# Antibody mutations against a DUF7673 domain-containing protein

The target, a DUF7673 domain-containing protein from Gammaproteobacteria: MEIIINHRELAASTCIPESMKETLAVALQYCLKVAVSQDTSGARVVAQGLLSAYNGQRFQFNVSDLALLDAVLCENLLDVFRLRHLGREPHMLILNGGAVFEHLALVWGLEGQRGES

The starting antibody Fv, numbered sequentially along each chain: VH: DVQLQESGPSLVKPSQTLSLTCSVTGDSRSIYSISWIRKFPGNRLEYMGYVLESGSTGYNPSLKSRISITRDTSKNQYYLDLNSVTTEDTATYYCANAMFDYWGQGTLVTVSA VL: DIVLTQSPATLSVTPGNSVSLSCRASQSVVFLLHWYQQKSHESPRLLIKYADFLQSGIPSRFSGSGSGTDFTLSINSVETEDFGMYFCQQALQKLPTFGGGTKLEIK

Predicted starting complex, target first:
């Protein structure tokens, strides 16, 4: 599986300080790889967090669930949230990101499934 | 560890409703949705539909007027109803989780007069 | 619907030799493609998900590659327990579709 950073979109993202671009993009990639490859409760928390950053109207995240993550997972997910703080939608930084994020919603059975209400 | 098991009749008459149950045992916390898949004679697989933990469903358009997938969370059971069956619905029916790493053993259902 | 075309339909191989099975999608599925093995009288067994991610408990002689529309399942040094049906499945759509299968049989 190839979670590929959209380097063209990353380079064009003026809302992200240049010194943070690689760190935030790698954190996003790491979280996505965990969410697609693992079946742990930590991976589900990460998937929920990713989905809430992707579409906060469809997907909600319980901040207290950060306490369920090991330090590495937690730090990377917080960096994904920093992308949203800076104004960058995380799926834009991943090649075919919309498809990847919608797939996560389906496999984890999370509320707010695209196209259904 | 999680196990899925299909149950229901092995013979159904044409025009009746085919009703199957998928029972989930073991650590069901890893089950976030259930899908139904069938294998026809001749080894063709067809994805029938799913139900999510929320109760939301999605159905194969070729079956949409005849299919219903439901769940009972208190029993850890998931149900497939297929109305108005014909001999073309003869198949082995499987349930599987969303990640497709857990499948039931399958149950052969024959539709015959 | 995304149509998955598997080739060859039947592949005869002597144990010990290596094989490659092809799955071609009618449109790009990115990397959202899974491979299954199904032996007689058994349920499907997930071998590889997301094109190349080998599942736990699957022997390392199995590998997957490809992206977009062209995908390959490779078996290095086929063993007698490997004979059976192999299916690909796209997971791009909410309602996935399966390929028609490749039968791997002893030569």
């Amino acid at each position: 599986m190839e979670i590929i950073i959209n380097h063209r979109e990353l380079a064009a993202s003026t809302c992200i300080p240049e010194s943070m671009k690689e760190t935030l993009a790698v954190a996003l990639q790491y979280c996505l790889k965990v969410a697609v490859s693992q079946d742990t409760s930590g991976a589900r928390v990460v998937a929920q967090g990713l989905l809430s950053a992707y579409n906060g109207q469809r997907f909600q995240f319980n901040v207290s669930d950060l306490a369920l993550l090991d330090a590495v997972l937690c730090e990377n997910l917080l960096d994904v949230f920093r992308l949203r703080h800076l104004g960058r939608e995380p799926h834009m930084l991943i090649l075919n990101g919309g498809a990847v994020f919608e797939h996560l919603a389906l496999v984890w059975g999370l509320e707010g499934q695209r196209g259904e209400s | 560890d999680v196990q899925l098991q299909e149950s229901g009749p092995s013979l159904v008459k044409p025009s009746q409703t085919l009703s199957l149950t998928c029972s989930v045992t073991g650590d069901s916390r890893s089950i976030y949705s259930i899908s139904w898949i069938r294998k026809f004679p001749g080894n063709r697989l067809e994805y029938m539909g799913y139900v999510l933990e929320s109760g939301s469903t999605g159905y194969n358009p070729s079956l949409k007027s005849r299919i219903s997938i439901t769940r009972d969370t208190s029993k850890n059971q998931y149900y497939l109803d297929l109305n108005s069956v014909t001999t073309e619905d003869t198949a082995t029916y499987y349930c599987a989780n969303a990640m497709f790493d857990y499948w039931g053993q399958g149950t052969l259902v024959t539709v015959s007069a | 619907d995304i149509v998955l075309t598997q080739s060859p339909a039947t592949l005869s191989v002597t144990p010990g030799n290596s094989v490659s099975l092809s799955c071609r999608a009618s449109q790009s599925v990115v990397f959202l493609l899974h491979w299954y093995q199904q032996k007689s009288h058994e349920s499907p067994r997930l071998l590889i998900k997301y094109a190349d991610f080998l599942q736990s408990g699957i022997p390392s002689r199995f590998s997957g590659s490809g992206s977009g529309t062209d995908f390959t399942l490779s078996i290095n040094s086929v063993e007698t327990e490997d004979f059976g049906m192999y299916f690909c499945q796209q997971a791009l759509q909410k309602l996935p579709t399966f390929g028609g299968g490749t039968k791997l049989e002893i030569k």

All structures and effects on binding described here come from computational prediction, not from laboratory measurement.

## Heavy Tyr32Ile + heavy Met99Arg + light Tyr50Arg

Q: Does this candidate outperform the starting design, our first reference?

A: No, it is predicted to bind far less well. In the reference, heavy Tyr32 (CDR-H1) rests on target Arg44 and Trp108, and heavy Met99 (CDR-H3) on Val107 and Trp108. Light Tyr50 (CDR-L2) touches target Met1, Val36 and His103, hydrogen-bonding to His103. The candidate has no reliable pose, and no single mutation can be blamed.

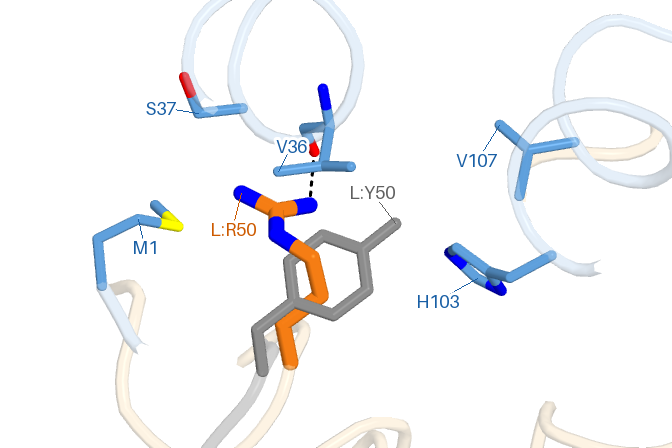
Light Tyr50Arg near target Met1, Val36 and His103, with the old side chain gray, the new one orange and the target blue. In every panel, a dashed line is a polar contact in that particular model; a bond that most other predictions lack is treated as absent in the text.

## Light Lys94Asp

Q: After this mutation, how well does the antibody bind?

A: Less well, the prediction says. This CDR-L3 lysine only grazes target Leu106. Aspartate puts a negative charge near target Glu111, so repulsion is a plausible cause.

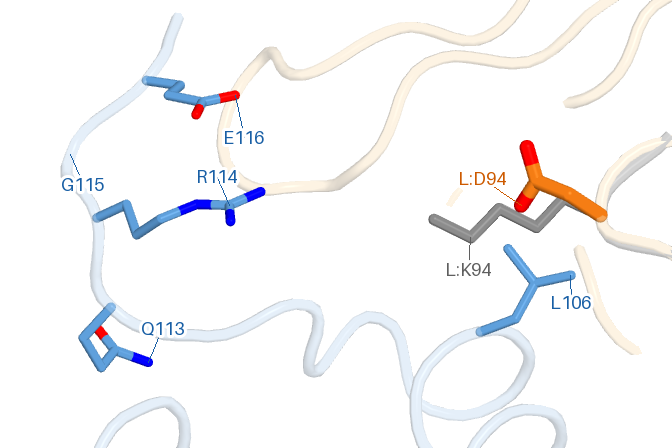
Light Lys94Asp with target Leu106 and Gln113 through Glu116.

## Light Phe53Ile

Q: Would this candidate bind less well than the reference?

A: No, it is predicted to bind far better and becomes the reference. Both side chains lie against target Met1 and Ser37 from CDR-L2. Light Tyr50 loses a backbone hydrogen bond to target Met1, and light Lys94 approaches the like-charged target Arg58. The smaller, branched side chain may fit better, but the contacts do not explain the gain.

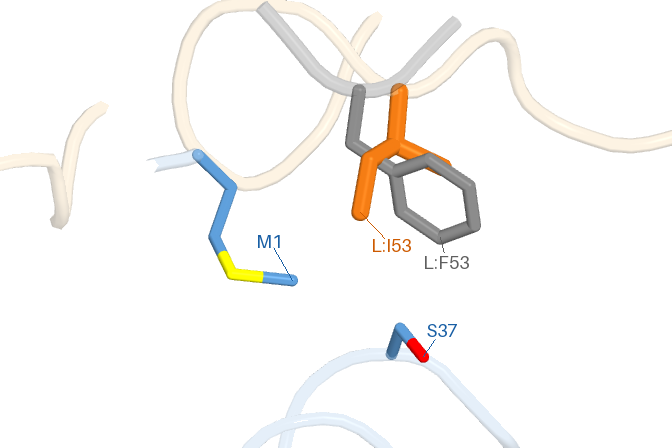
Light Phe53Ile beside target Met1 and Ser37.

## Heavy Tyr32Leu + heavy Ser54Leu + light Asp52Val

Q: What is the likely effect of these mutations?

A: A large predicted loss in binding. In the reference, heavy Tyr32 meets target Arg44 and Trp108, heavy Ser54 (CDR-H2) touches Gly112, and light Asp52 (CDR-L2) hydrogen-bonds to the Met1 backbone. None of the replacement side chains can hydrogen-bond, but without a dependable pose the cause stays open.

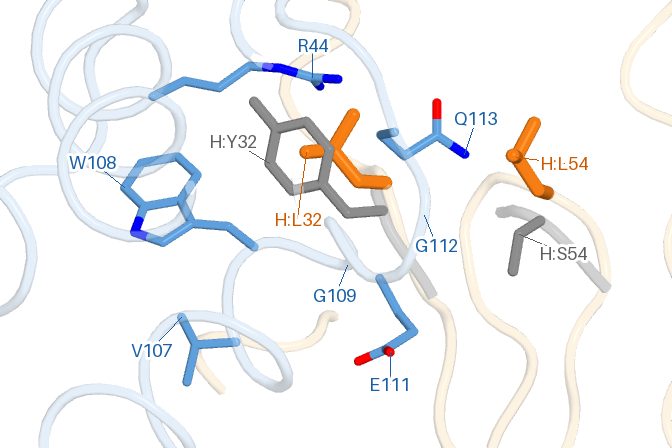
Heavy Tyr32Leu + heavy Ser54Leu near target Arg44, Trp108 and Gly112.

## Heavy Tyr32Asp

Q: Does this mutation compromise binding?

A: Yes, predicted binding weakens. Tyrosine packs against target Arg44 and Trp108, whereas aspartate only skims Val107, Trp108 and Gly109 and forms no salt bridge with Arg44. The ring's broad surface seems to matter more than a complementary charge.

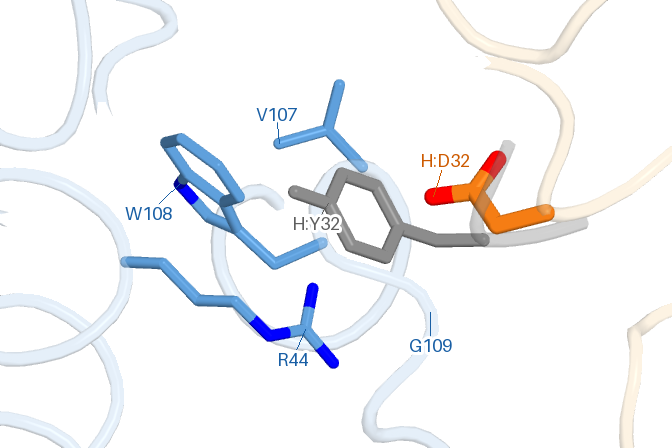
Heavy Tyr32Asp with target Arg44, Val107, Trp108 and Gly109.

## Heavy Met99Arg

Q: Is this mutation, on its own, likely to strengthen binding?

A: Yes, predicted binding improves, and this becomes the reference. Arginine keeps methionine's packing on target Val107 and Trp108 and adds hydrogen bonds to the Val36 and Gln38 backbone. Its long stem and polar tip appear to serve both needs. Elsewhere, light Ser67 bonds to target Glu2 and light Leu92 meets Ala99, while light Ile53 leaves Ser37.

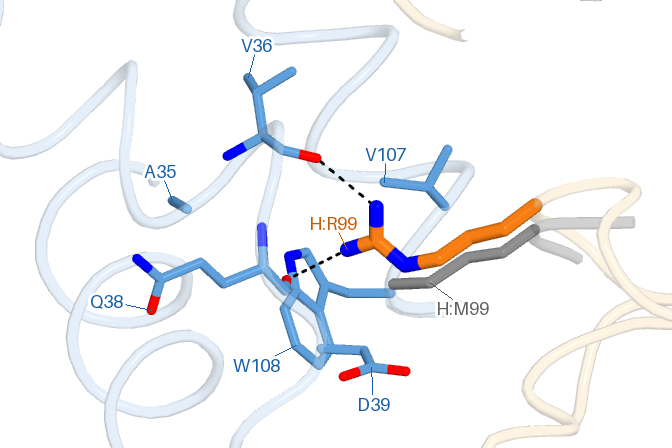
Heavy Met99Arg with target Val36, Gln38, Val107 and Trp108.

## Heavy Arg99Trp + light Phe31Met + light Tyr50Trp

Q: Is it fair to say this candidate outperforms the reference?

A: No, it falls far short in predicted binding. It replaces heavy Arg99's hydrogen-bonding tip, enlarges light Tyr50, and removes the light Phe31 ring (CDR-L1) that covers target Met1, Glu2, Ile3 and Val100. No convincing pose emerges, and the effects cannot be separated.

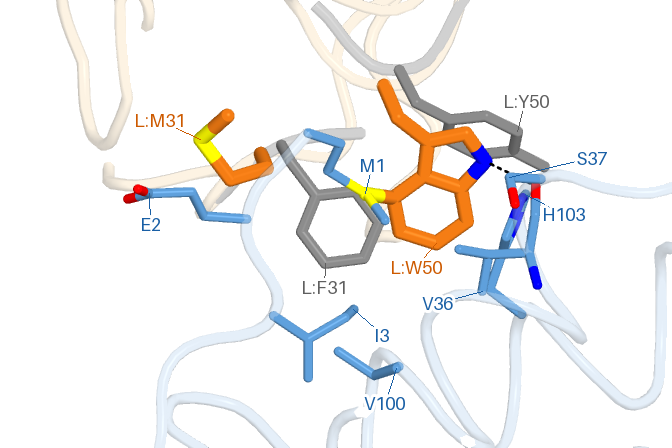
Light Tyr50Trp + light Phe31Met near target Met1, Ile3, Val100 and His103.

## Heavy Ser33Met

Q: How well does the antibody bind after this change?

A: Probably about as well as before, so the reference stays. This CDR-H1 serine has no lasting target contact. Methionine reaches target Leu106, and heavy Tyr32 picks up Gly109. However, heavy Tyr50 loses target Leu106, heavy Ala98 loses Val107, and heavy Arg99 loses its bond to Gln38. Gains and losses seem to cancel.

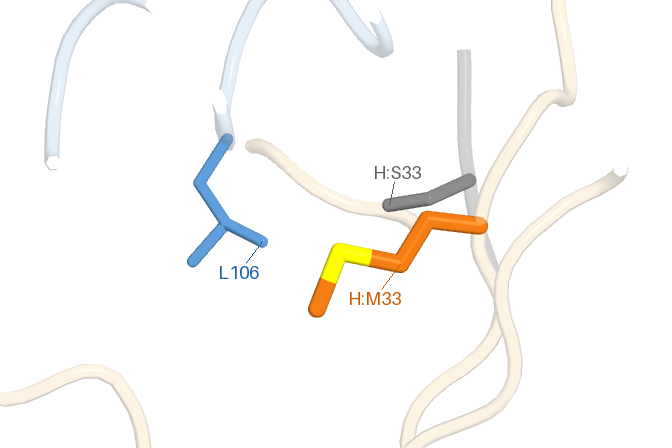
Heavy Ser33Met beside target Leu106.

## Light Phe31Thr + light Tyr50Phe + light Ala91Phe

Q: Would these mutations weaken binding?

A: Yes, severely, according to the prediction. Light position 31 loses its ring, and light position 50 loses the hydroxyl that can bond to target His103. Light Ala91 (CDR-L3), whose backbone also bonds to His103, becomes much bulkier. Any of these could matter, and the candidate's placement is too uncertain to tell.

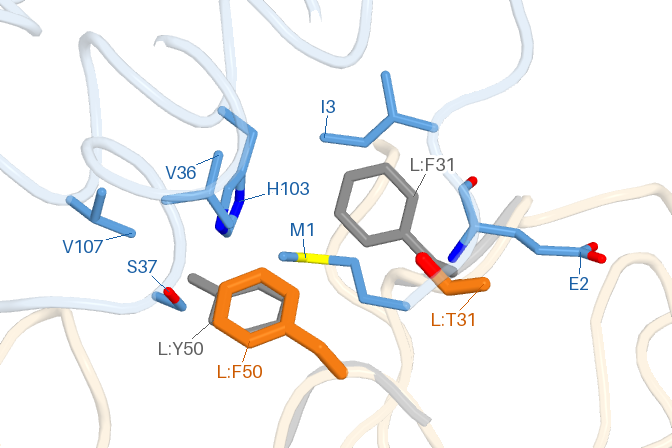
Light Tyr50Phe + light Phe31Thr, laid onto the earlier design's pose, near target Met1, Ile3 and His103.

## Light Asp52Trp

Q: What should we expect from this mutation?

A: A loss in predicted binding. Aspartate hydrogen-bonds to the target's Met1 backbone, while tryptophan merely leans on that residue. The light Ser67 bond to target Glu2 also disappears, as does a salt bridge from light Lys94 to target Glu102. Bulk seems a poor substitute for a small hydrogen-bond acceptor here.

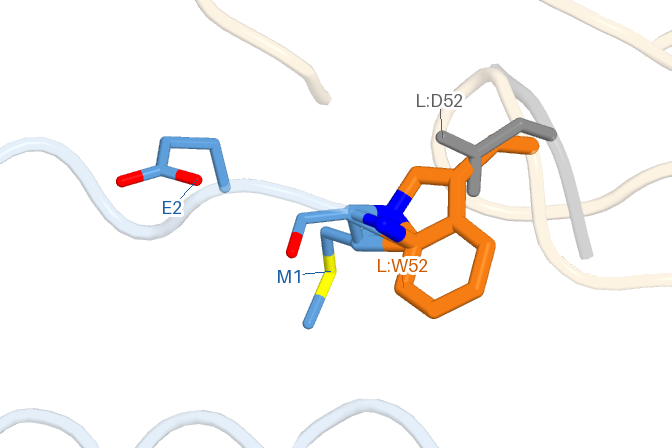
Light Asp52Trp beside target Met1 and Glu2.

## Heavy Leu52Val

Q: Does binding suffer with this mutation?

A: No, predicted binding is about the same, and the reference stays. Leucine and valine both touch target Glu111 from CDR-H2, and heavy Arg99 adds a contact with target Asp39. The extra length of leucine appears unnecessary.

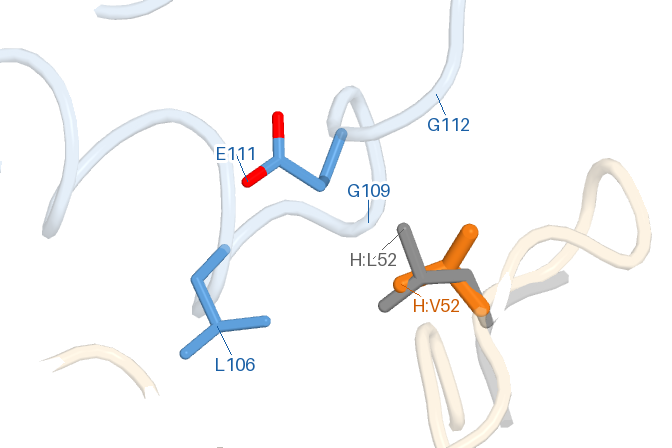
Heavy Leu52Val near target Leu106, Gly109 and Glu111.

## Light Phe31Arg

Q: Is this mutation likely to strengthen binding?

A: No, it is predicted to weaken it greatly. Phenylalanine covers target Met1, Glu2, Ile3 and Val100, while arginine yields no trustworthy pose. Despite Glu2, this patch is mostly nonpolar and probably accommodates a charge poorly.

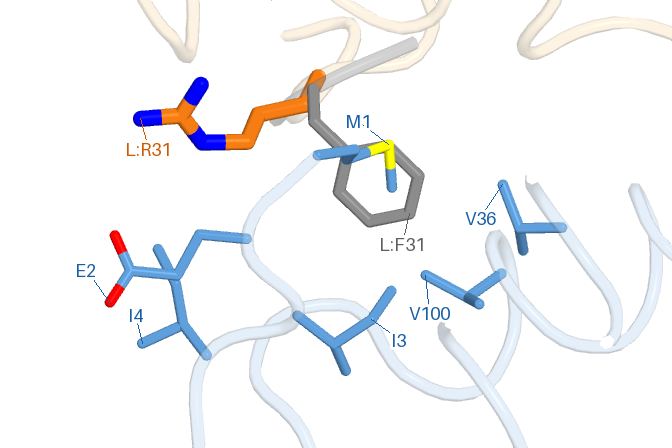
Light Phe31Arg near target Met1, Glu2, Ile3 and Val100.

## Light Tyr50Leu

Q: Does this candidate outperform the reference?

A: No, it is predicted to do far worse. Leucine still touches target Met1 and Val36 but loses both the packing and the hydrogen bond with His103. Heavy Arg99 also loses its bonds to target Val36 and Gln38, and heavy Tyr50 leaves Leu106. Light Tyr50 therefore seems to help seat both chains.

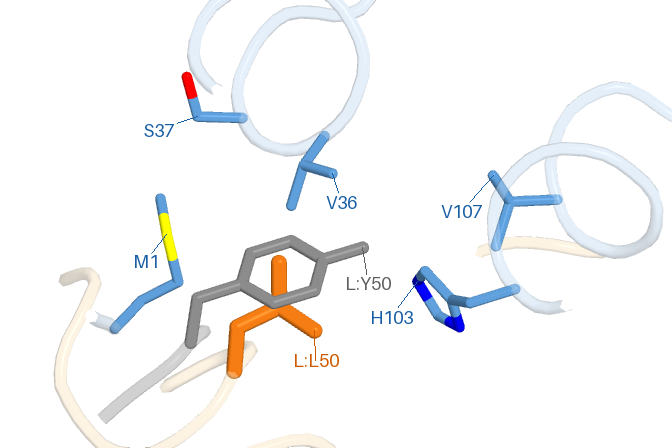
Light Tyr50Leu with target Met1, Val36 and His103.

## Heavy Arg99Ala

Q: After this mutation, how well does the antibody bind?

A: Far less well, by prediction. Alanine only brushes target Val107, giving up the packing on Trp108 and the bonds to the Val36 and Gln38 backbone. Light Lys94 also loses its salt bridge to target Glu102. Together with the methionine comparison, this suggests that length and a polar tip both contribute.

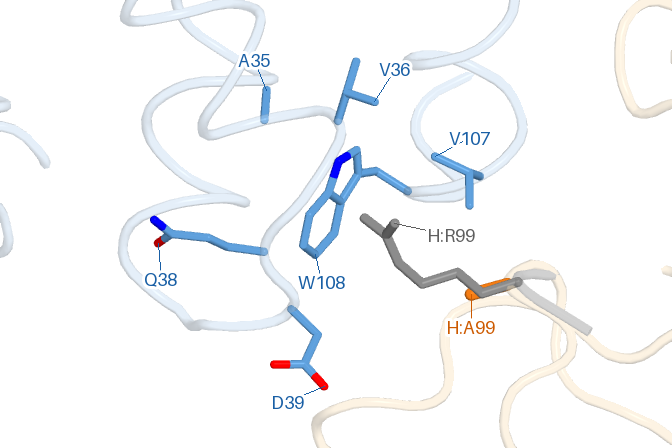
Heavy Arg99Ala with target Val36, Gln38, Val107 and Trp108.

## Heavy Ser33Met + light Ala91Val + light Gln93Asn

Q: Would this candidate bind less well than the reference?

A: No, it is predicted to bind better and becomes the reference. Light Val91 keeps alanine's backbone hydrogen bond to target His103 and adds packing against it. Heavy Met33 and light Asn93 (CDR-L3) lightly touch target Leu106, where their predecessors had no steady contact.

Heavy Tyr32 gains a bond to the target's Val107 backbone and joins heavy Leu52 against Gly109, though heavy Ala98, light Leu92 and light Lys94 lose contacts. Heavy Ser33Met alone was neutral, so the light mutations probably contribute, but neither is tested separately.

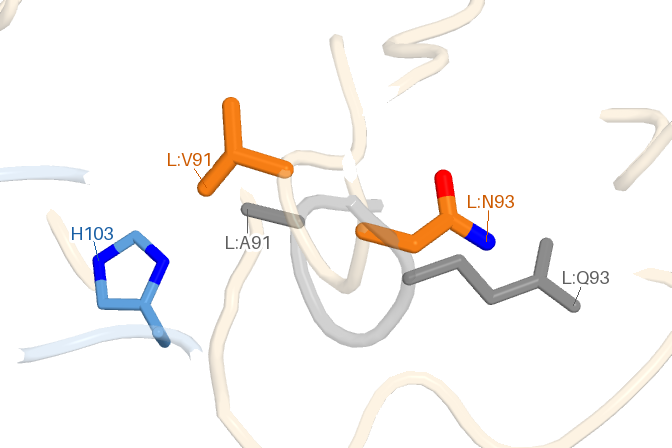
Light Ala91Val + light Gln93Asn with target His103.

## Light Phe31Lys

Q: What is the likely effect of this mutation?

A: A large drop in predicted binding. Lysine replaces the ring lying on target Met1, Glu2, Ile3 and Val100, and the pose becomes unreliable. As with arginine, a flexible, charged side chain seems ill suited to this surface.

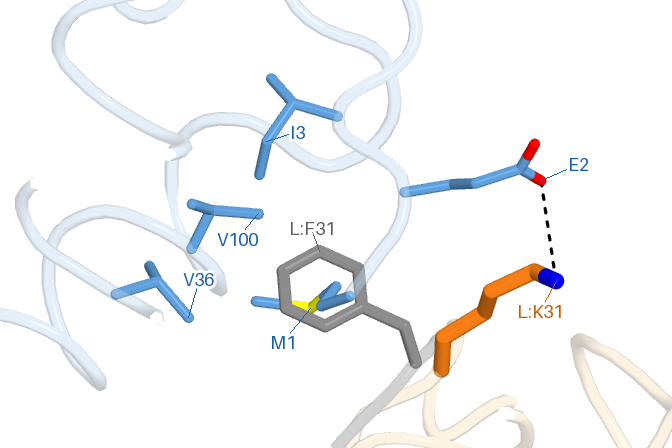
Light Phe31Lys near target Met1, Glu2, Ile3 and Val100.

## Light Phe31His

Q: Does this mutation compromise binding?

A: Yes, predicted binding is much weaker. Histidine stays on target Met1 but loses phenylalanine's contacts with Glu2, Ile3 and Val100. A smaller, more polar ring apparently cannot cover this patch.

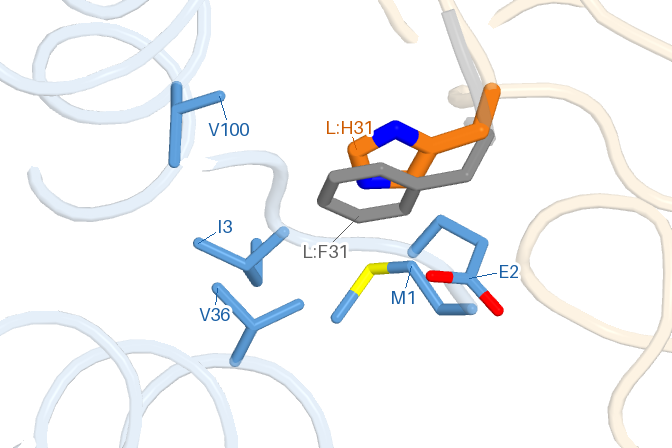
Light Phe31His near target Met1, Glu2, Ile3 and Val100.

## The overall best design

The best design carries heavy Ser33Met + heavy Met99Arg + light Phe53Ile + light Ala91Val + light Gln93Asn. It is predicted to bind far better than the start, with a confidently modelled interface.

Its sequence: VH: DVQLQESGPSLVKPSQTLSLTCSVTGDSRSIYMISWIRKFPGNRLEYMGYVLESGSTGYNPSLKSRISITRDTSKNQYYLDLNSVTTEDTATYYCANARFDYWGQGTLVTVSA VL: DIVLTQSPATLSVTPGNSVSLSCRASQSVVFLLHWYQQKSHESPRLLIKYADILQSGIPSRFSGSGSGTDFTLSINSVETEDFGMYFCQQVLNKLPTFGGGTKLEIK

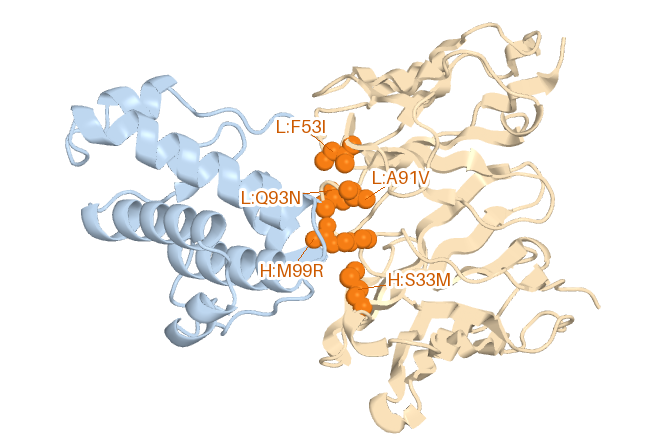
The whole final complex, with the target pale blue, the binder pale orange and side chains that differ from the start as orange spheres.

## What this target wants from a binder

The predictions favor phenylalanine at light 31, covering target Met1, Glu2, Ile3 and Val100, and tyrosine at light 50, packing on Met1 and Val36 while bonding to His103. Around them, they favor aspartate at light 52 for the target's Met1 backbone and isoleucine over phenylalanine at light 53. Valine at light 91 fits against target His103, though its benefit is seen only in combination.

On the heavy chain, they favor tyrosine at 32 and arginine at 99 against target Val107 and Trp108, with the arginine also bonding to the backbone of Ala35, Val36 and Gln38. Heavy 52 accepts leucine or valine.

The predictions argue against charged or polar replacements at light 31, leucine at light 50, tryptophan at light 52, a short side chain at heavy 99, and aspartate at heavy 32 or light 94.